# Designing a minibinder for Campylobacter jejuni subsp. doylei GTP cyclohydrolase 1

Target: MQKKFEDCVKTMLEIIGENPNREGLIKTPNRVFKAYEFLTSGYTQNVKEILNDALFESSNNEMVLVRDIEFYSLCEHHLLPFFGRAHVAYIPNKKVVGLSKIPRLVEVFARRLQIQEQLTEQIAQALMENADAKGVGVIIEARHMCVEMRGVQKANSTTTTSALRGIFLKNEKIREEFFSLINSAKQVRF

Starting binder: MRIERYDFRSPDGRLRIVRVASPDGVYLKVTYRDRARREEFTVYVRSAALARRYIAEAEAETA

A model of the two together, with the target as the first chain:
Amino acid sequence: MQKKFEDCVKTMLEIIGENPNREGLIKTPNRVFKAYEFLTSGYTQNVKEILNDALFESSNNEMVLVRDIEFYSLCEHHLLPFFGRAHVAYIPNKKVVGLSKIPRLVEVFARRLQIQEQLTEQIAQALMENADAKGVGVIIEARHMCVEMRGVQKANSTTTTSALRGIFLKNEKIREEFFSLINSAKQVRF
Amino acid sequence: MRIERYDFRSPDGRLRIVRVASPDGVYLKVTYRDRARREEFTVYVRSAALARRYIAEAEAETA
């Protein structure tokens, strides 16, 4: 598997007009293999196992918001990066998720070939299903290199996507609280 | 203007909890930072019990 991948990278280097045997490129096939192994590691991770180890009984019925989760992903159209911040909130039913497990849930879906809208939806659905939540809200803000690097869009443009489930979809006050917490942290910095 | 006070800081500096005011009330703002893993995020909760649970989780990891 690894050798096949590395040979493909060597061929790509030759096709784009490079010498894969020059000093700067001799290790590139291996470095690319290891980078892709990492960036696509989400395909082999199990969401239920990640969350089940970290669910705690709780009578808490107030919103839990985990914000500013840094992520990096690969756009399935060009295999170029998109990256940014994820903000994930839920309202518990009887169980809460451990401190670090929401960021790991984001990583499971981000470390795949992705579309930002799909990434947003998958996080929301997985949390709704596996944490027995009354509702979930997810917002992702990201820059897309497949747009910026190709000169289609000005640099530093961000694309925002959202996914709402359960009472986040049905209850305006819960949605307003969610958006307010995300926005008010920026105001505090000034 | 908001009034922030330090309620807790873990010995290894990975966890910090302060009380903050927002339009929807008072929250506990939990900042997590692990420089070795390059991981940082912020959690907002209203529950002191949940915040204490997060403290216990961080303490168990600092052995």

Every structure and outcome here is a computed prediction, unconfirmed by experiment.

## Design 1: p.Leu15Glu, p.Glu40Asp, p.Arg53Pro

Q: Do these substitutions hurt binding relative to the starting binder, our template?

A: Yes, predicted binding suffers greatly. The binder's helical Arg53 rests against target Phe56, whereas proline only grazes target Leu55, and the pose shifts. Proline may disrupt the helix, though the strand substitutions at 15 and 40, both marginal to the interface, could contribute.

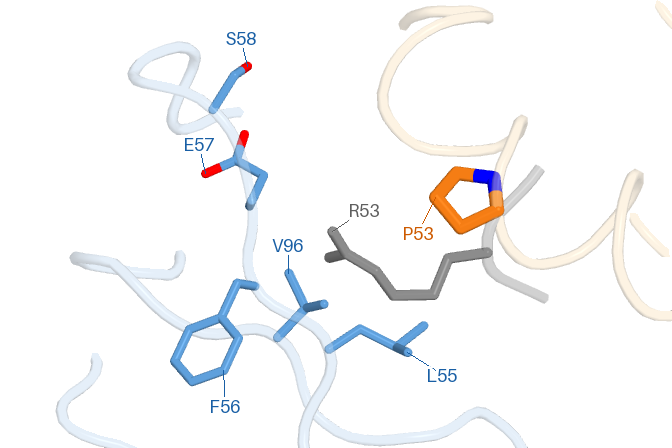
p.Arg53Pro near target Leu55 and Phe56, with the old side chain gray, the new one orange and target residues blue. Here and below, any dashes link polar atoms that lie close in one sampled model; the text goes by what most predictions agree on, which may be fewer bonds.

## Design 2: p.Glu4Pro, p.Glu39Tyr, p.Phe41Ala

Q: Does this design give the target a stronger partner than the template?

A: No, a much weaker one is predicted. On the binder's fourth strand, Phe41 nestles against target Val66, Leu99 and Pro103, a hydrophobic patch that alanine hardly reaches. Binder Tyr39 picks up target Pro103, apparently without compensating, and Pro4 may distort the binder's first strand.

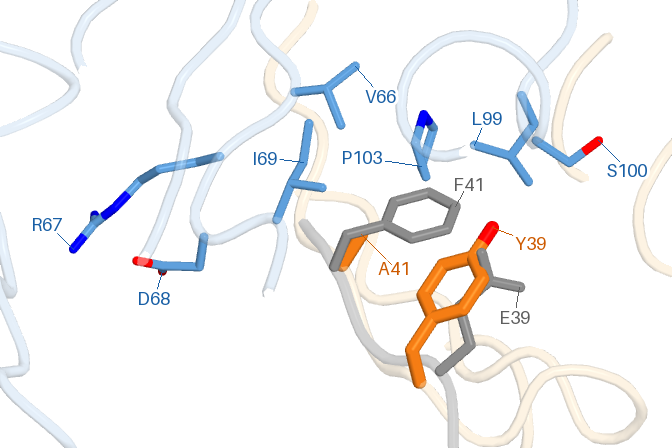
p.Phe41Ala and p.Glu39Tyr near target Val66, Leu99 and Pro103.

## Design 3: p.Leu15Asp, p.Thr42Asp, p.Arg53Met

Q: Is binding impaired by this trio?

A: Yes, in the model. Position 42, on the fourth strand, keeps its backbone hydrogen bond with target Arg67. Aspartate adds a salt bridge to target Arg189 but sits near target Asp68, where repulsion may outweigh that gain. Binder Met53 touches target Phe56 and Val96, while Asp15 makes no lasting contact.

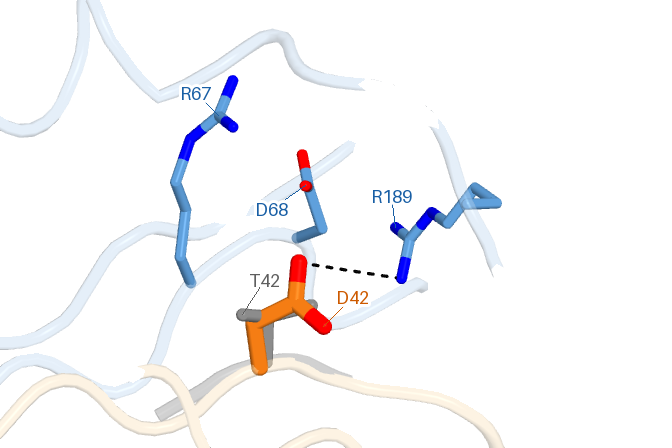
p.Thr42Asp among target Arg67, Asp68 and Arg189.

## Design 4: p.Glu40Asp, p.Phe41Val, p.Ser47Asp

Q: Is complex formation favored or disfavored?

A: Strongly disfavored, the prediction says. Binder Val41 keeps target Pro103 but loses Val66 and Leu99, suggesting that valine is too small for the patch. The binder's Asp40 remains peripheral, and its loop residue Asp47 settles against target Asn60.

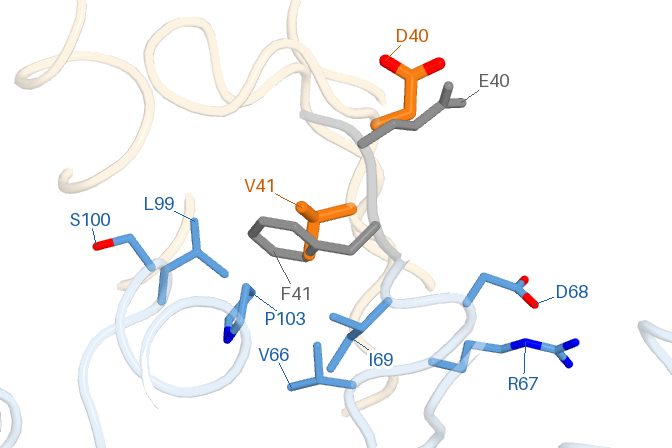
p.Phe41Val and p.Glu40Asp near target Val66, Asp68 and Pro103.

## Design 5: p.Leu15Arg, p.Asp24Ile, p.Glu40Asp

Q: Do these substitutions strengthen or weaken the complex?

A: They weaken the modelled complex. In a binder loop, Asp24 touches target Glu177 and hydrogen-bonds to Ser180; isoleucine does neither. Position 15 also loses its faint contact with target Leu99, so the cause may be shared.

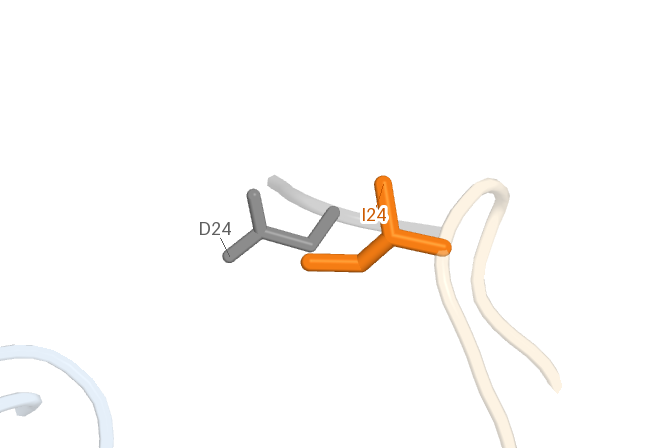
p.Asp24Ile, with the old binder laid onto the new pose and no target residue close enough to draw.

## Design 6: p.Glu39Arg, p.Glu57Gly

Q: Before this pair goes on the order sheet, does it hurt binding?

A: Yes, predicted binding drops sharply. Binder Arg39 turns a charge conflict with target Glu107 into a salt bridge. However, glycine erases the contact of the binder's helical Glu57 with target Gly98 and its hydrogen bond to the Leu99 backbone. That loss, perhaps with a floppier helix, probably dominates.

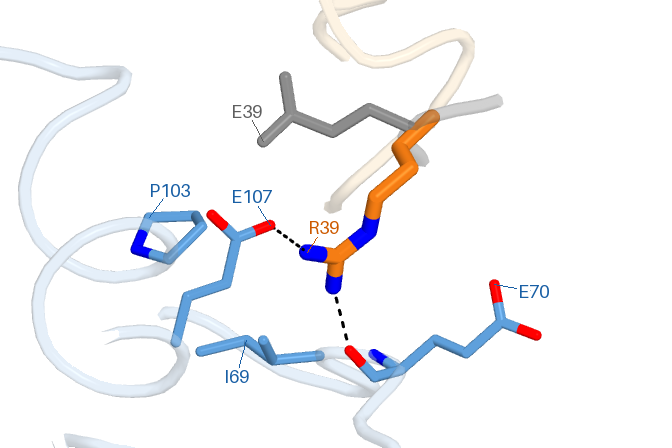
p.Glu39Arg near target Glu70 and Glu107.

## Design 7: p.Glu4Asp, p.Arg46Ile

Q: Does this pair make a stronger partner?

A: No, a weaker one is expected. The binder's loop residue Arg46 forms salt bridges with target Glu62 and Glu177. Isoleucine still touches Glu62 but offers no charge, the likely problem since position 4 lies outside the interface.

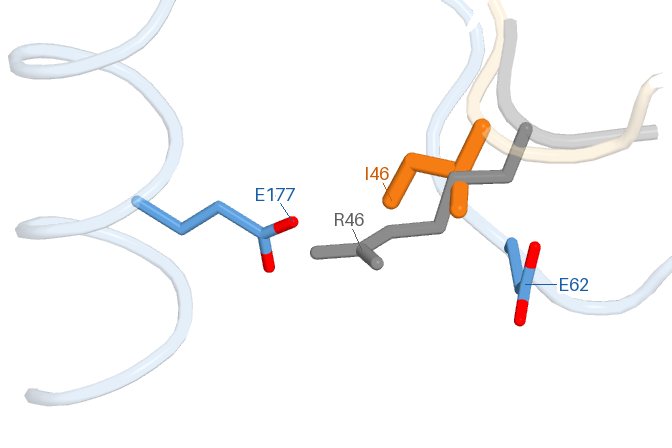
p.Arg46Ile beside target Glu62 and Glu177.

## Design 8: p.Ser22Asp, p.Phe41Thr, p.Arg46Gln

Q: Does this combination impair binding?

A: Yes, severely in the prediction. Binder Thr41 holds only Pro103 of the target's hydrophobic patch, and Gln46 trades its salt bridges for a hydrogen bond to target Glu177. Both losses plausibly matter. The pose shifts, with binder Asp22 just brushing target Ser184.

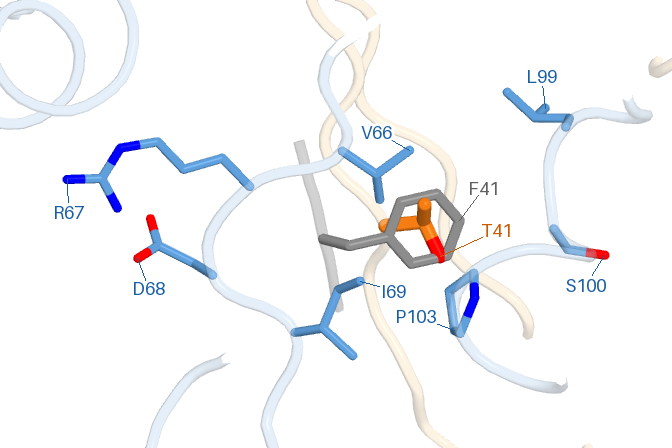
p.Phe41Thr near target Val66, Leu99 and Pro103.

## Design 9: p.Tyr27Ala, p.Leu50Arg, p.Glu57Ala

Q: Do these substitutions favor or disfavor complex formation?

A: They heavily disfavor it in the model, which cannot place the binder reliably. In the template, Tyr27 meets target Glu177 and Leu181, Leu50 meets target Val96, and Glu57 bonds to target Leu99. Losing any of these could contribute, but the new contacts are unknown.

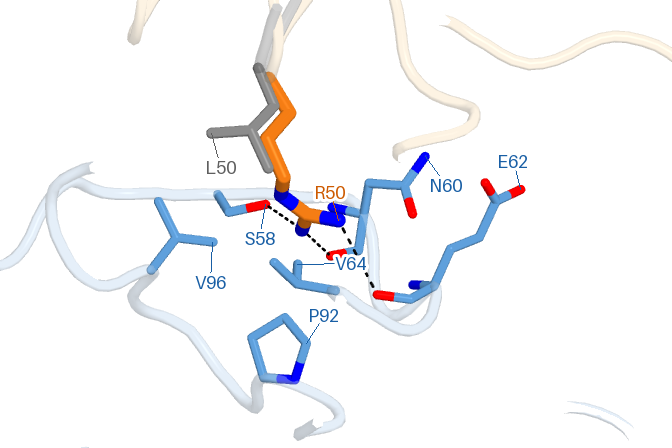
p.Leu50Arg near target Asn60, Val64 and Val96.

## Design 10: p.Asp24Ser, p.Arg53Glu

Q: Does this pair strengthen or weaken the complex?

A: Neither; predicted binding is about the same, and the template stays. Binder Ser24 preserves the contact with target Glu177 and the hydrogen bond to Ser180. Binder Glu53 largely lets go of target Phe56, suggesting that arginine is dispensable there.

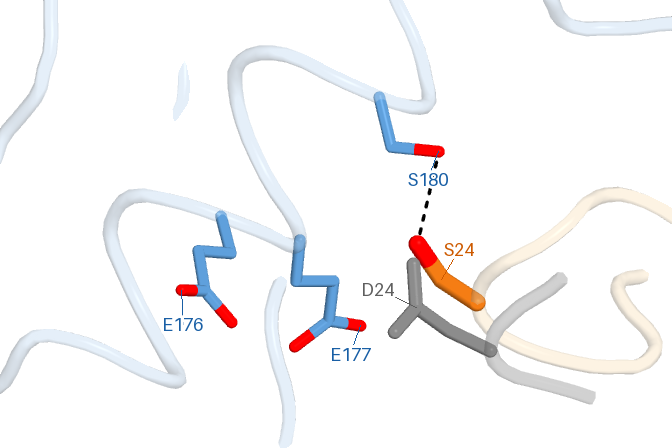
p.Asp24Ser beside target Glu177 and Ser180.

## Design 11: p.Tyr32Phe, p.Glu39His, p.Phe41Ile

Q: Does this trio hurt binding?

A: Yes, computed binding suffers. Binder Phe32 retains target Leu99, and His39 removes the conflict with target Glu107. Yet binder Ile41 loses target Val66 and Leu99, keeping Pro103. Even a sizeable aliphatic side chain seems a poor replacement for the ring.

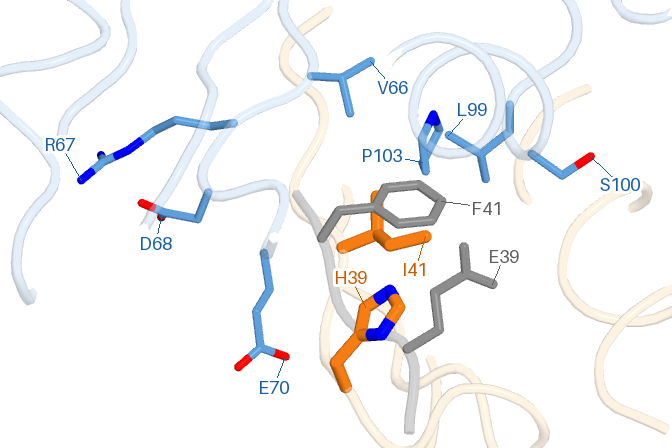
p.Phe41Ile and p.Glu39His near target Glu70, Leu99 and Pro103.

## Design 12: p.Tyr27Asn, p.Thr42Val

Q: Is this design a stronger partner than the template?

A: Yes, it is predicted to be, and it becomes the template. On the third strand, position 27 exchanges target Glu177 and Leu181 for Val188 and Phe190. Binder Val42 keeps the backbone bond to target Arg67 and adds Phe190.

The binder's Arg5, Val18 and Val20 also engage this target tail, while its Asp24 and Tyr32 lose contacts. Burying the hydrophobic tail probably explains the gain, though neither substitution can be credited alone.

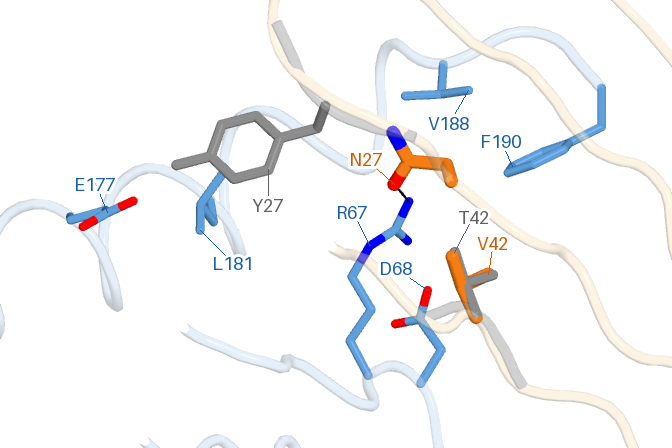
p.Thr42Val and p.Tyr27Asn near target Arg67, Val188 and Phe190.

## Design 13: p.Val20Ile, p.Val26Arg

Q: Is the new template's binding impaired by this pair?

A: Yes, greatly in the model. On the second strand, binder Val20 lies against target Val188 and Phe190. Isoleucine loses both, and other tail contacts vanish. Its extra bulk may not fit, although binder Arg26, which only skims target Glu62, could also be responsible.

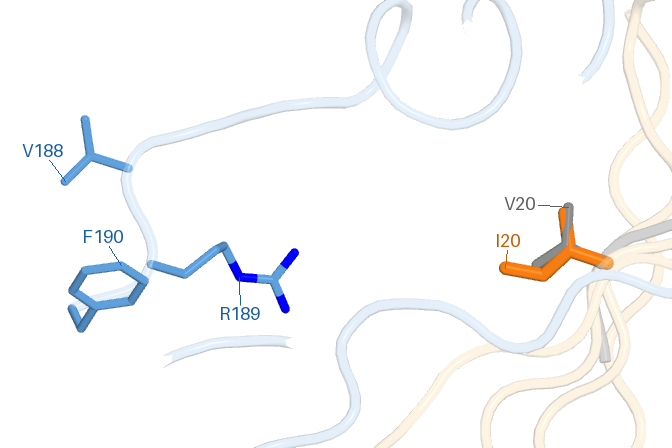
p.Val20Ile near target Val188, Arg189 and Phe190.

## Design 14: p.Leu50Val, p.Glu57Leu

Q: Is complex formation favored or disfavored by these helix substitutions?

A: Strongly disfavored in the prediction, with no trustworthy pose to inspect. Valine shortens a side chain that meets target Phe56 and Val96, and leucine cannot make glutamate's hydrogen bond to target Leu99. Either might dislodge the helix.

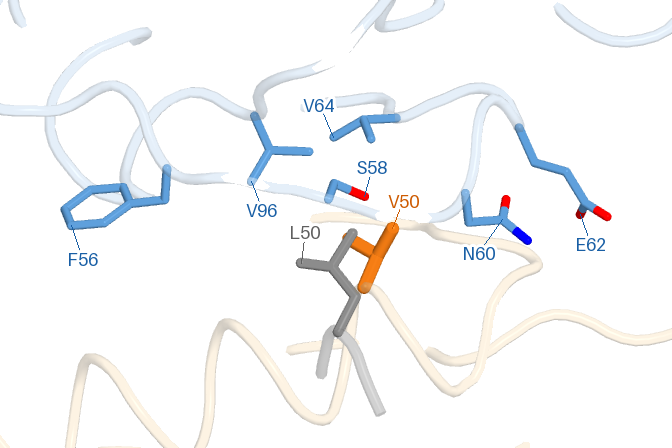
p.Leu50Val near target Phe56 and Val96.

## Design 15: p.Val42Asp, p.Leu50Val

Q: Does this design strengthen or weaken the complex?

A: It greatly weakens the computed complex. Binder Asp42 keeps its backbone bond but loses target Phe190 and again approaches the like-charged target Asp68. Other tail contacts disappear too. Binder Val50 swaps target Phe56 for Asn60, so both substitutions may cost hydrophobic contact.

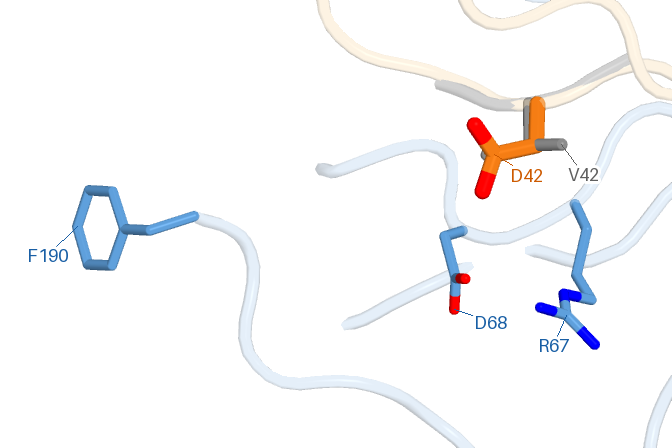
p.Val42Asp among target Arg67, Asp68 and Phe190.

## Design 16: p.Arg14Ala, p.Arg19Ile, p.Ala48Pro

Q: Do these substitutions hurt binding?

A: No, they help predicted binding and are carried forward. Binder positions 14 (loop), 19 (second strand) and 48 (helix) have no lasting target contact before or after, so contacts do not explain the gain.

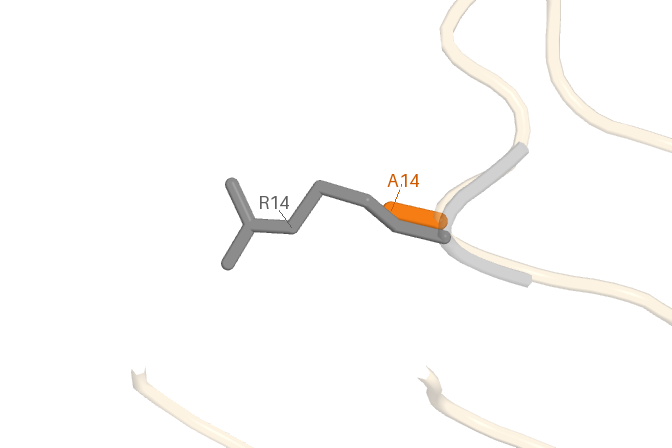
p.Arg14Ala, with no target residue close enough to draw.

## The resulting binder

Design 16 is the overall best, predicted to bind far better than the start. It carries p.Arg14Ala, p.Arg19Ile, p.Tyr27Asn, p.Thr42Val and p.Ala48Pro.

Final binder: MRIERYDFRSPDGALRIVIVASPDGVNLKVTYRDRARREEFVVYVRSPALARRYIAEAEAETA

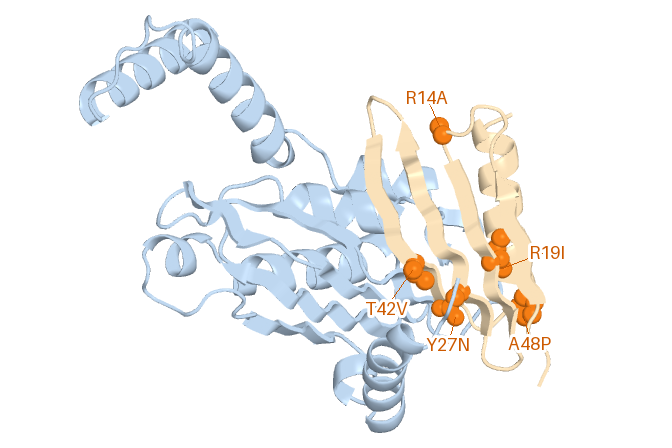
The final complex, with the target pale blue, the binder pale orange and side chains that differ from the start as orange spheres.

## What this target wants

The predictions favor a binder strand whose positions 42 and 44 pair with the backbone of target Arg67 and Leu65, with phenylalanine at 41 covering target Val66 and Pro103. They favor valines at 18, 20 and 42, alongside Asn27, to cradle the target's Val188 and Phe190.

Elsewhere, they favor a positive Arg46 facing target Glu62 and Glu177, a hydrophobic Leu50 against target Phe56 and Val96, and Glu57 accepting a hydrogen bond from the target's Leu99 backbone.

They argue against smaller side chains at 41, aspartate at 42, neutral residues at 46, extra bulk at 20, proline at 53 and replacing Leu50 or Glu57. Because the substitutions come in groups, each preference remains an inference.